Side-chain recognition of a DUF1835 domain by a minibinder

The target was a DUF1835 domain-containing protein from Bacillaceae, and the sequence used may represent a single domain. Its site comprised a strand, the loop following it, a neighboring helical surface and a second loop nearby.

Target sequence: MIHIVNGDILASKLQGISGKIINWREMYDFGPLHSSWSNEELIKKRADFFEEKLEIPSSLFITNCYKQLAQLNEITQDEEVVLWFEHDRYDQTMLMYILTQLANRHHQNLSIG

Starting 78-residue minibinder: QLPKIEAILDEDGEIIGINSNYPKGIVRYRVRRLSPDIIEVTLIEKGVSVELPYSDLKKLATRKAFDAILELLLAWAQ

Predicted complex (target, then binder):
């Protein structure tokens, strides 16, 4: 059983729960987003945006994004995943992105730049 | 109040974001793989499910995947 949660507060409240907790920290309410971009394109464009607008080092952003994706790729095909999300726009965008990744991992559509 | 999930589109009709006005509350979405090409998404608290083919989830938010999640949320609101 894998639990995917949005942020550190919920992750801490779920300590002791059965299963592994993946804490997804990237929020998609700010920065460029496009449905036709590959993960590589999405991560690169967002990294550039956050470096330009918020002075976040792009290498750090990219590393954290691929670290999160690597956690999803470690989930076996037989494992159930539980996503703990609210219905606000932040969580619903995150939900759709993660569902896309979970569906695609069987087809090995991941790009490691 | 019924949940509403809207795609934010660019000039070419491509999805560039999602907007939602559904009230607060954590929902548990159980995901399991039914076959190489299909995942099942269940709202645990309501016991309602949709099947999402890989073809509907190749991109961030395809129209079909978007509509399927909206159907789940509408069932939640009842």
């Amino acid at each position: 059983m894998i639990h995917i949660v949005n942020g550190d507060i919920l992750a801490s409240k779920l300590q002791g729960i059965s299963g592994k907790i993946i804490n997804w920290r990237e929020m998609y309410d700010f920065g460029p987003l496009h449905s036709s971009w590959s993960n590589e394109e999405l991560i690169k464009k967002r990294a550039d945006f956050f470096e330009e607008k918020l002075e976040i080092p792009s290498s750090l952003f990219i590393t954290n994004c691929y670290k999160q994706l690597a956690q999803l790729n470690e989930i076996t095909q037989d494992e159930e995943v539980v996503l703990w999300f609210e219905h606000d726009r932040y969580d619903q965008t995150m939900l759709m992105y993660i569902l896309t990744q979970l569906a695609n991992r069987h087809h090995q559509n991941l790009s490691i730049g | 109040q019924l949940p509403k999930i809207e795609a934010i589109l660019d000039e070419d009709g491509e999805i560039i974001g999602i907007n939602s006005n559904y009230p607060k509350g954590i929902v548990r979405y159980r995901v399991r793989r039914l076959s190489p090409d299909i995942i099942e998404v269940t709202l645990i608290e309501k016991g309602v499910s949709v099947e999402l083919p890989y073809s509907d989830l190749k991109k961030l938010a395809t129209r079909k995947a978007f509509d399927a999640i909206l159907e789940l949320l509408l069932a939640w609101a009842q």

In the starting model, the binder's third strand paired through backbone hydrogen bonds with target Val81, Leu83 and Phe85. Other binder residues met target His87 and the helical surface from Gln92 to Asn104. Each variant was compared with its parent, the best design up to that point. All structures and effects on binding were computed, and none was tested experimentally.

Changing binder Arg28 to Asn was predicted to diminish binding sharply. In the parent, this third-strand arginine lay against target Val82 and Trp84, whereas the variant could not be placed reliably. Arginine's long side chain can cover hydrophobic and aromatic surfaces, and the short asparagine probably offered too little cover.

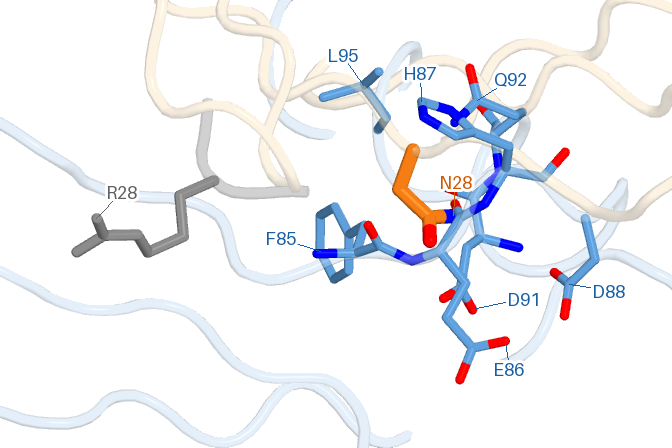
Arg28 to Asn, overlaid on the parent's pose near target Phe85, Glu86 and His87, with the old side chain gray, the new one orange and target residues blue. Each close-up shows one of several predicted models, with close polar atoms joined by dashes; the discussion ignores those that don't recur across predictions.

The substitution of Leu57 to Phe was expected to hurt considerably. This binder loop residue had touched target Leu99 and Ala103, and with phenylalanine the binding arrangement became uncertain. Both side chains are hydrophobic, so the size or shape of the rigid ring was the likelier difficulty.

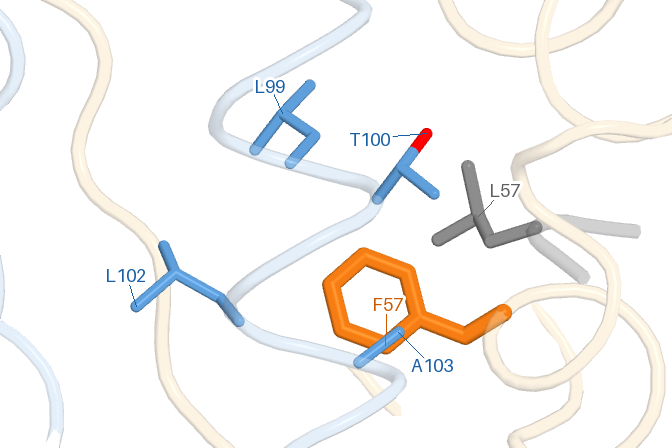
Leu57 to Phe, with target Leu99, Thr100, Leu102 and Ala103.

Leu73 to Asn, in the binder's helix, was superior by the score and became the parent. Leucine had merely rested against target His87 and Gln92, while asparagine formed hydrogen bonds with both, suggesting that an amide suited this polar patch. Contacts also shifted elsewhere: binder Asp12 gained a hydrogen bond to target His34, and binder Val31 lost contact with target Leu83 and Leu102.

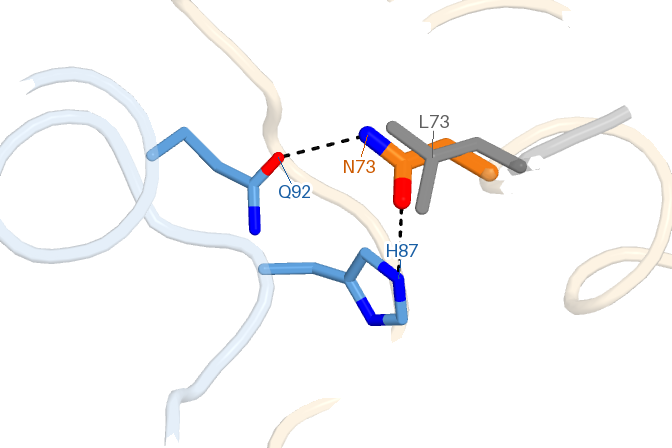
Leu73 to Asn, with target His87 and Gln92.

A variant combining Asp10 to Ala with Arg33 to Lys was about level with the parent, which was retained. In a binder loop, alanine kept the contact with target His34 but gave up aspartate's hydrogen bonds to target Ser35. On the third strand, lysine still touched target Leu110 but lost arginine's hydrogen bond and contact with target Gln77. These polar interactions appeared dispensable, at least when removed together.

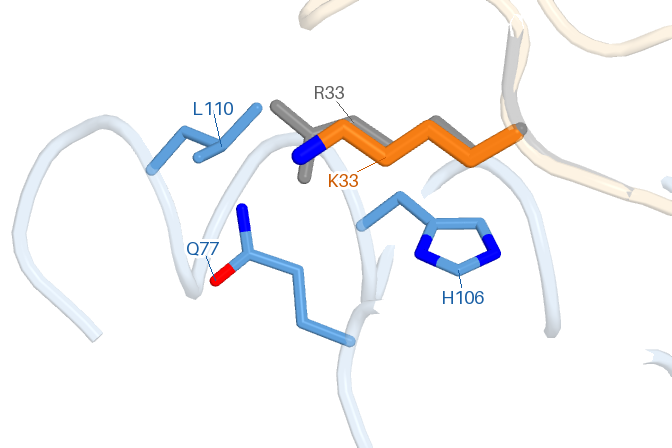
Arg33 to Lys in the double variant, with target Gln77, His106 and Leu110.

Together, Asn19 to Trp and Val41 to Tyr were predicted to diminish binding greatly. Asn19, on the binder's second strand, had contacted target Arg89, and Val41, on the fourth, had contacted target Leu99. The variant yielded no dependable complex. Either large ring could have crowded the interface, but their effects were not separated.

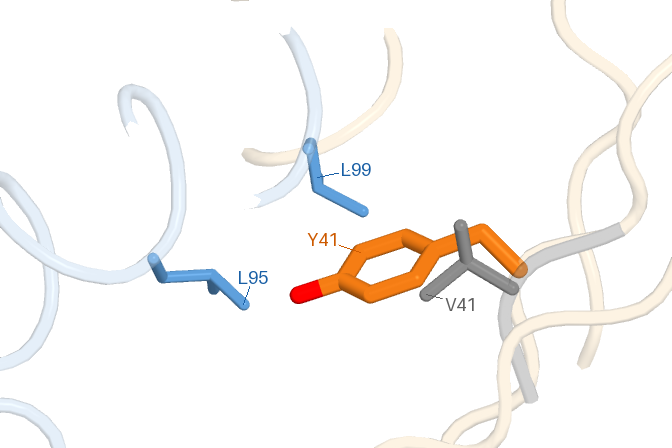
Val41 to Tyr, with target Leu95 and Leu99.

On its own, Arg33 to Lys left predicted binding essentially unchanged and was not adopted. The binder's lysine touched target Gln77 without the hydrogen bond that arginine had made, and it no longer reached target Leu110. The guanidinium group evidently offered little advantage here.

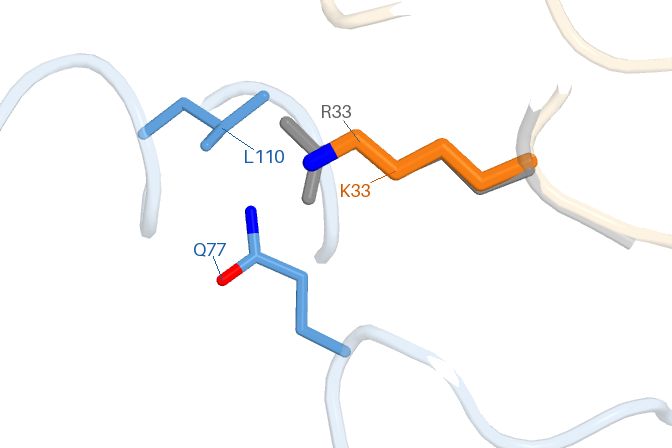
Arg33 to Lys alone, with target Gln77 and Leu110.

The pairing of Asp12 to Leu with Ser20 to Leu proved far inferior by the score. Binder Asp12 had hydrogen-bonded from its loop to target His34, and Ser20 from the second strand to the backbone of target His87. Leucine's side chain can make neither bond, and the variant's position on the target was unresolved. Lost bonds or added bulk at either position might have been responsible.

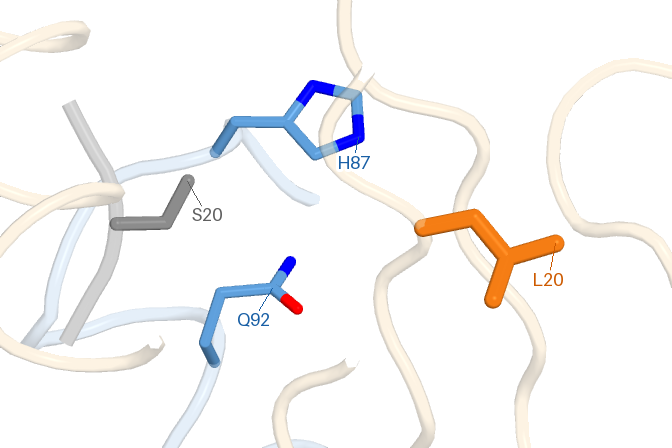
Ser20 to Leu, overlaid on the parent's pose beside target His87 and Gln92.

With Arg33 to Pro, binding was expected to stay about the same, and the parent was kept. Proline touched target His106 in place of Gln77 and Leu110, while binder Asp10 lost a hydrogen bond to target Ser35. Proline lacks both a charge and a backbone NH, so its acceptance suggested that this end of the binder strand was permissive.

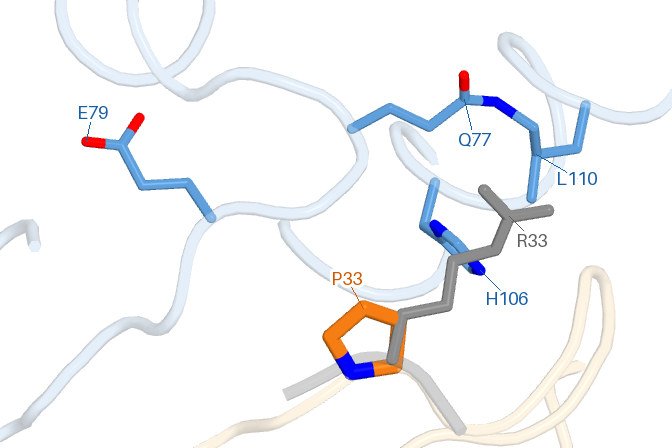
Arg33 to Pro, with target Gln77, Glu79, His106 and Leu110.

Tyr22 to Leu was predicted to boost binding and was carried forward. Both side chains lay against target His87 from a binder loop, so the contacts did not explain the gain. An aromatic ring and a hydroxyl were apparently unnecessary at this position.

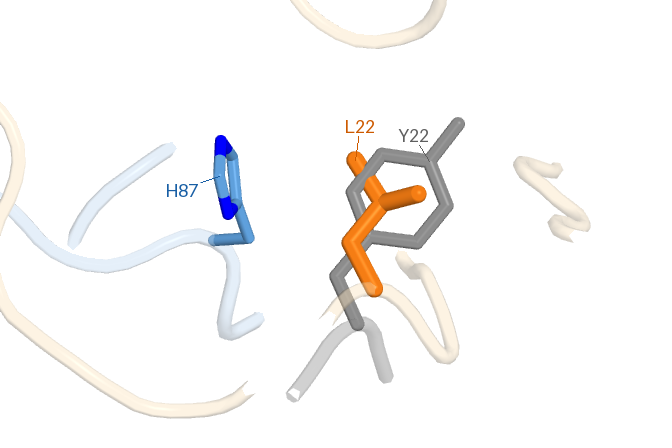
Tyr22 to Leu, with target His87.

Introducing Asp37 to Asn along with Thr62 to Tyr was expected to help, and both entered the parent. Binder loop residue 37 went from grazing target His107 to having no persistent contact. In the binder's helix, Thr62 had made no lasting contact, but tyrosine reached target Ser35, Met96 and Thr100. Among other shifts, binder Ile15 met target Met96 and binder Val31 regained target Leu102. The ring plausibly filled unused space, although the benefit could not be assigned to either substitution alone.

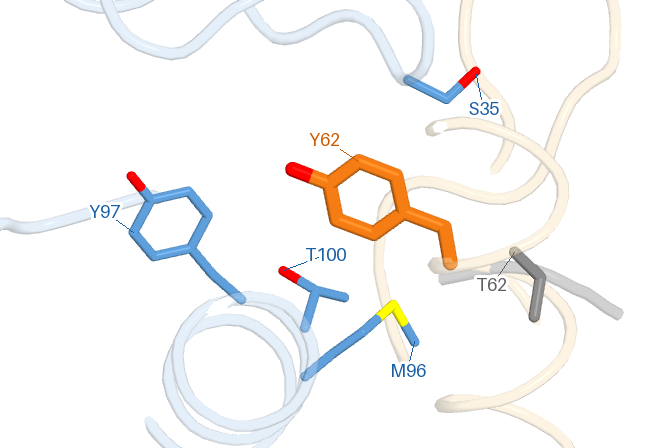
Thr62 to Tyr, with target Ser35, Met96, Tyr97 and Thr100.

Ser20 to Ala combined with Tyr62 to Asn was expected to hurt badly. The variant, which had no credible modeled placement, lacked both the serine hydroxyl directed at the target His87 backbone and the ring spanning target Ser35, Met96 and Thr100. Earlier parents had managed with threonine at binder position 62, and both variants that replaced Ser20 fared poorly. This cast suspicion on losing the serine, though it was never changed alone.

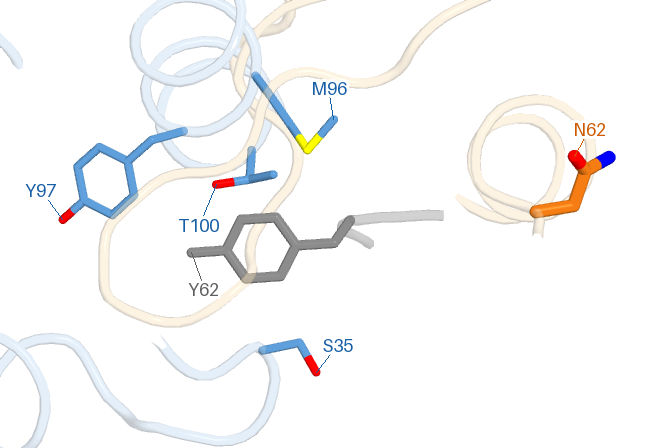
Tyr62 to Asn, overlaid on the parent's pose near target Ser35, Met96 and Thr100.

Ile39 to Leu, on the binder's fourth strand, made no appreciable difference by the score and was not retained. Both isomers contacted target Leu102 and Ala103, with only scattered changes elsewhere. This hydrophobic patch seemed to accept either branching pattern.

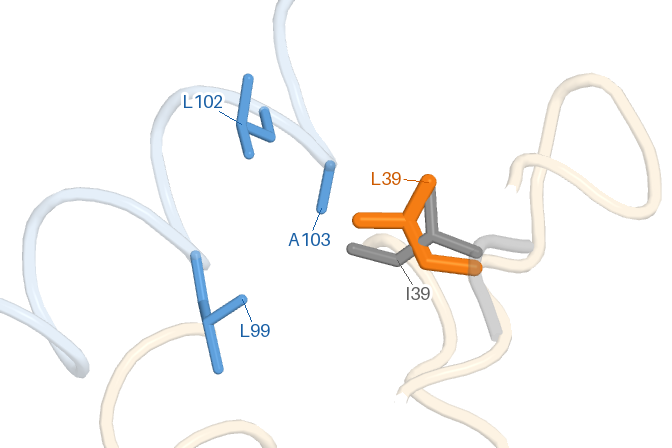
Ile39 to Leu, with target Leu99, Leu102 and Ala103.

For Lys59 to Ser, predicted binding matched that of the parent, which stayed in place. From the binder's helix, lysine had only brushed target Ser35 and Ser36, and serine brushed Ser35 alone. Such a marginal contact presumably depended little on length or charge.

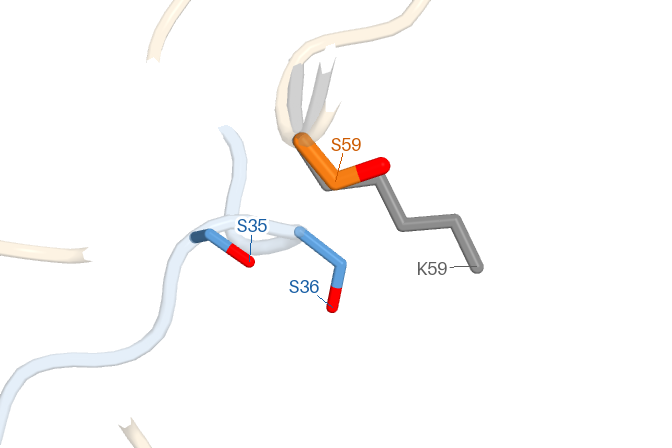
Lys59 to Ser, with target Ser35 and Ser36.

Replacing Ile15 with Asp was predicted to diminish binding substantially. The isoleucine, in a binder loop, had lain against target Met96, whereas aspartate formed a salt bridge with target Arg89 in a shifted pose. Binder Ile8 lost its contact with that arginine, and binder Asp10 lost interactions with target His34 and Ser35. The new ion pair and other new contacts apparently could not repay the loss of hydrophobic contact and the rearrangement.

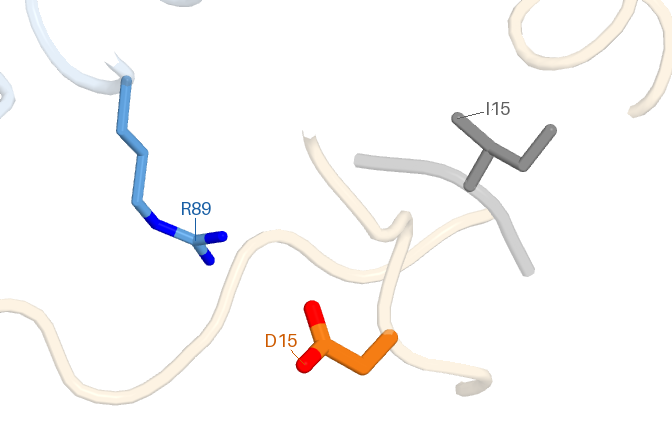
Ile15 to Asp, with the parent overlaid on the variant's pose beside target Arg89.

Lys58 to Met was expected neither to help nor to hurt and was set aside. The lysine, in the binder's helix, had rested along target Ser36, Trp37 and Ser38, while methionine made only glancing contacts with target Ser35, Trp37, Thr100 and Gln101. Neither the charge nor the closer fit to this loop appeared essential.

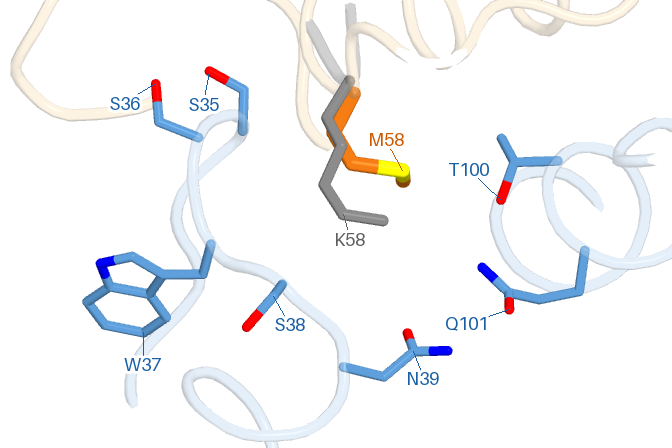
Lys58 to Met, with target Ser35 through Asn39, Thr100 and Gln101.

The substitution of Glu14 to Asp was comparable to the parent by the score and was not taken up. Either acidic residue only skimmed target Ser35 from a binder loop, so shortening the side chain probably removed little of value.

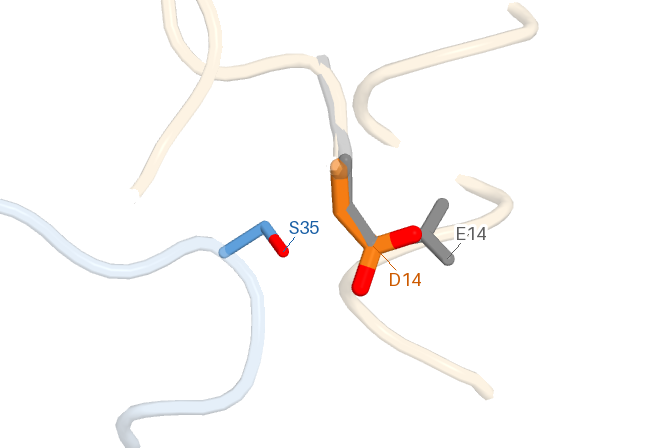
Glu14 to Asp, with target Ser35.

Tyr29 to Arg had little effect on predicted binding, leaving the parent unchanged. On the binder's third strand, arginine preserved the backbone pairing with target Leu83, a hydrogen bond to target His87 and the contact with target Leu95. It exchanged tyrosine's hydrogen bond to target Gln92 for one to the target Phe85 backbone. Both side chains combine a long nonpolar portion with a polar tip, which may explain their equivalence.

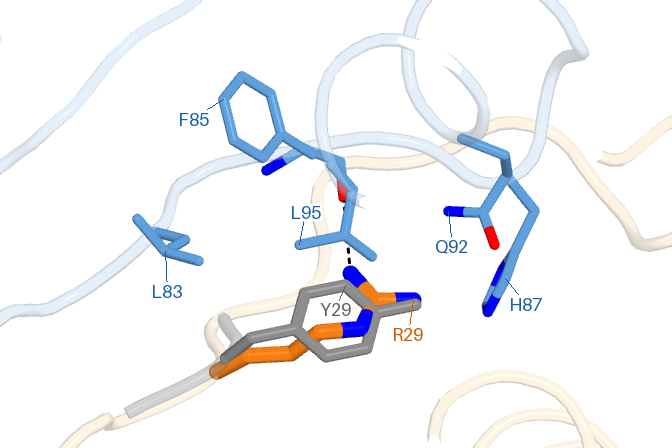
Tyr29 to Arg, with target Leu83, Phe85, His87, Gln92 and Leu95.

The best design overall carried Tyr22 to Leu, Asp37 to Asn, Thr62 to Tyr and Leu73 to Asn. It was far superior to the starting design by the score, and its interface was modeled with confidence.

Final sequence: QLPKIEAILDEDGEIIGINSNLPKGIVRYRVRRLSPNIIEVTLIEKGVSVELPYSDLKKLAYRKAFDAILELNLAWAQ

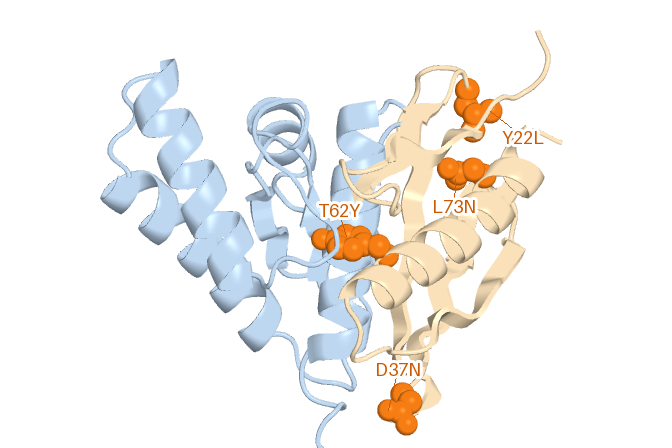
The final complex, with the target pale blue, the binder pale orange and side chains that differ from the start shown as orange spheres.

The predictions favored a binder that kept its strand pairing with target Val81, Leu83 and Phe85, with the long Arg28 covering target Val82 and Trp84. On the target helix, they favored aliphatic side chains: binder Ile15 against Met96, Val41 against Leu99, and isoleucine or leucine at position 39 against Leu102 and Ala103. Binder Tyr62 added a broad contact around target Met96, although its benefit was seen only alongside Asn37.

Around target His87 and Gln92, the preferred binder had leucine at 22, tyrosine or arginine at 29, and asparagine at 73, which retained its hydrogen bond to Gln92 in the final model. Ser20 seemed prudent to keep. Binder positions 14, 33, 58 and 59 tolerated the substitutions tried. The predictions argued against shortening Arg28 to asparagine, placing an acid at 15, or crowding the surface near target Leu99 with a ring at 57, and less conclusively against large rings at 19 and 41.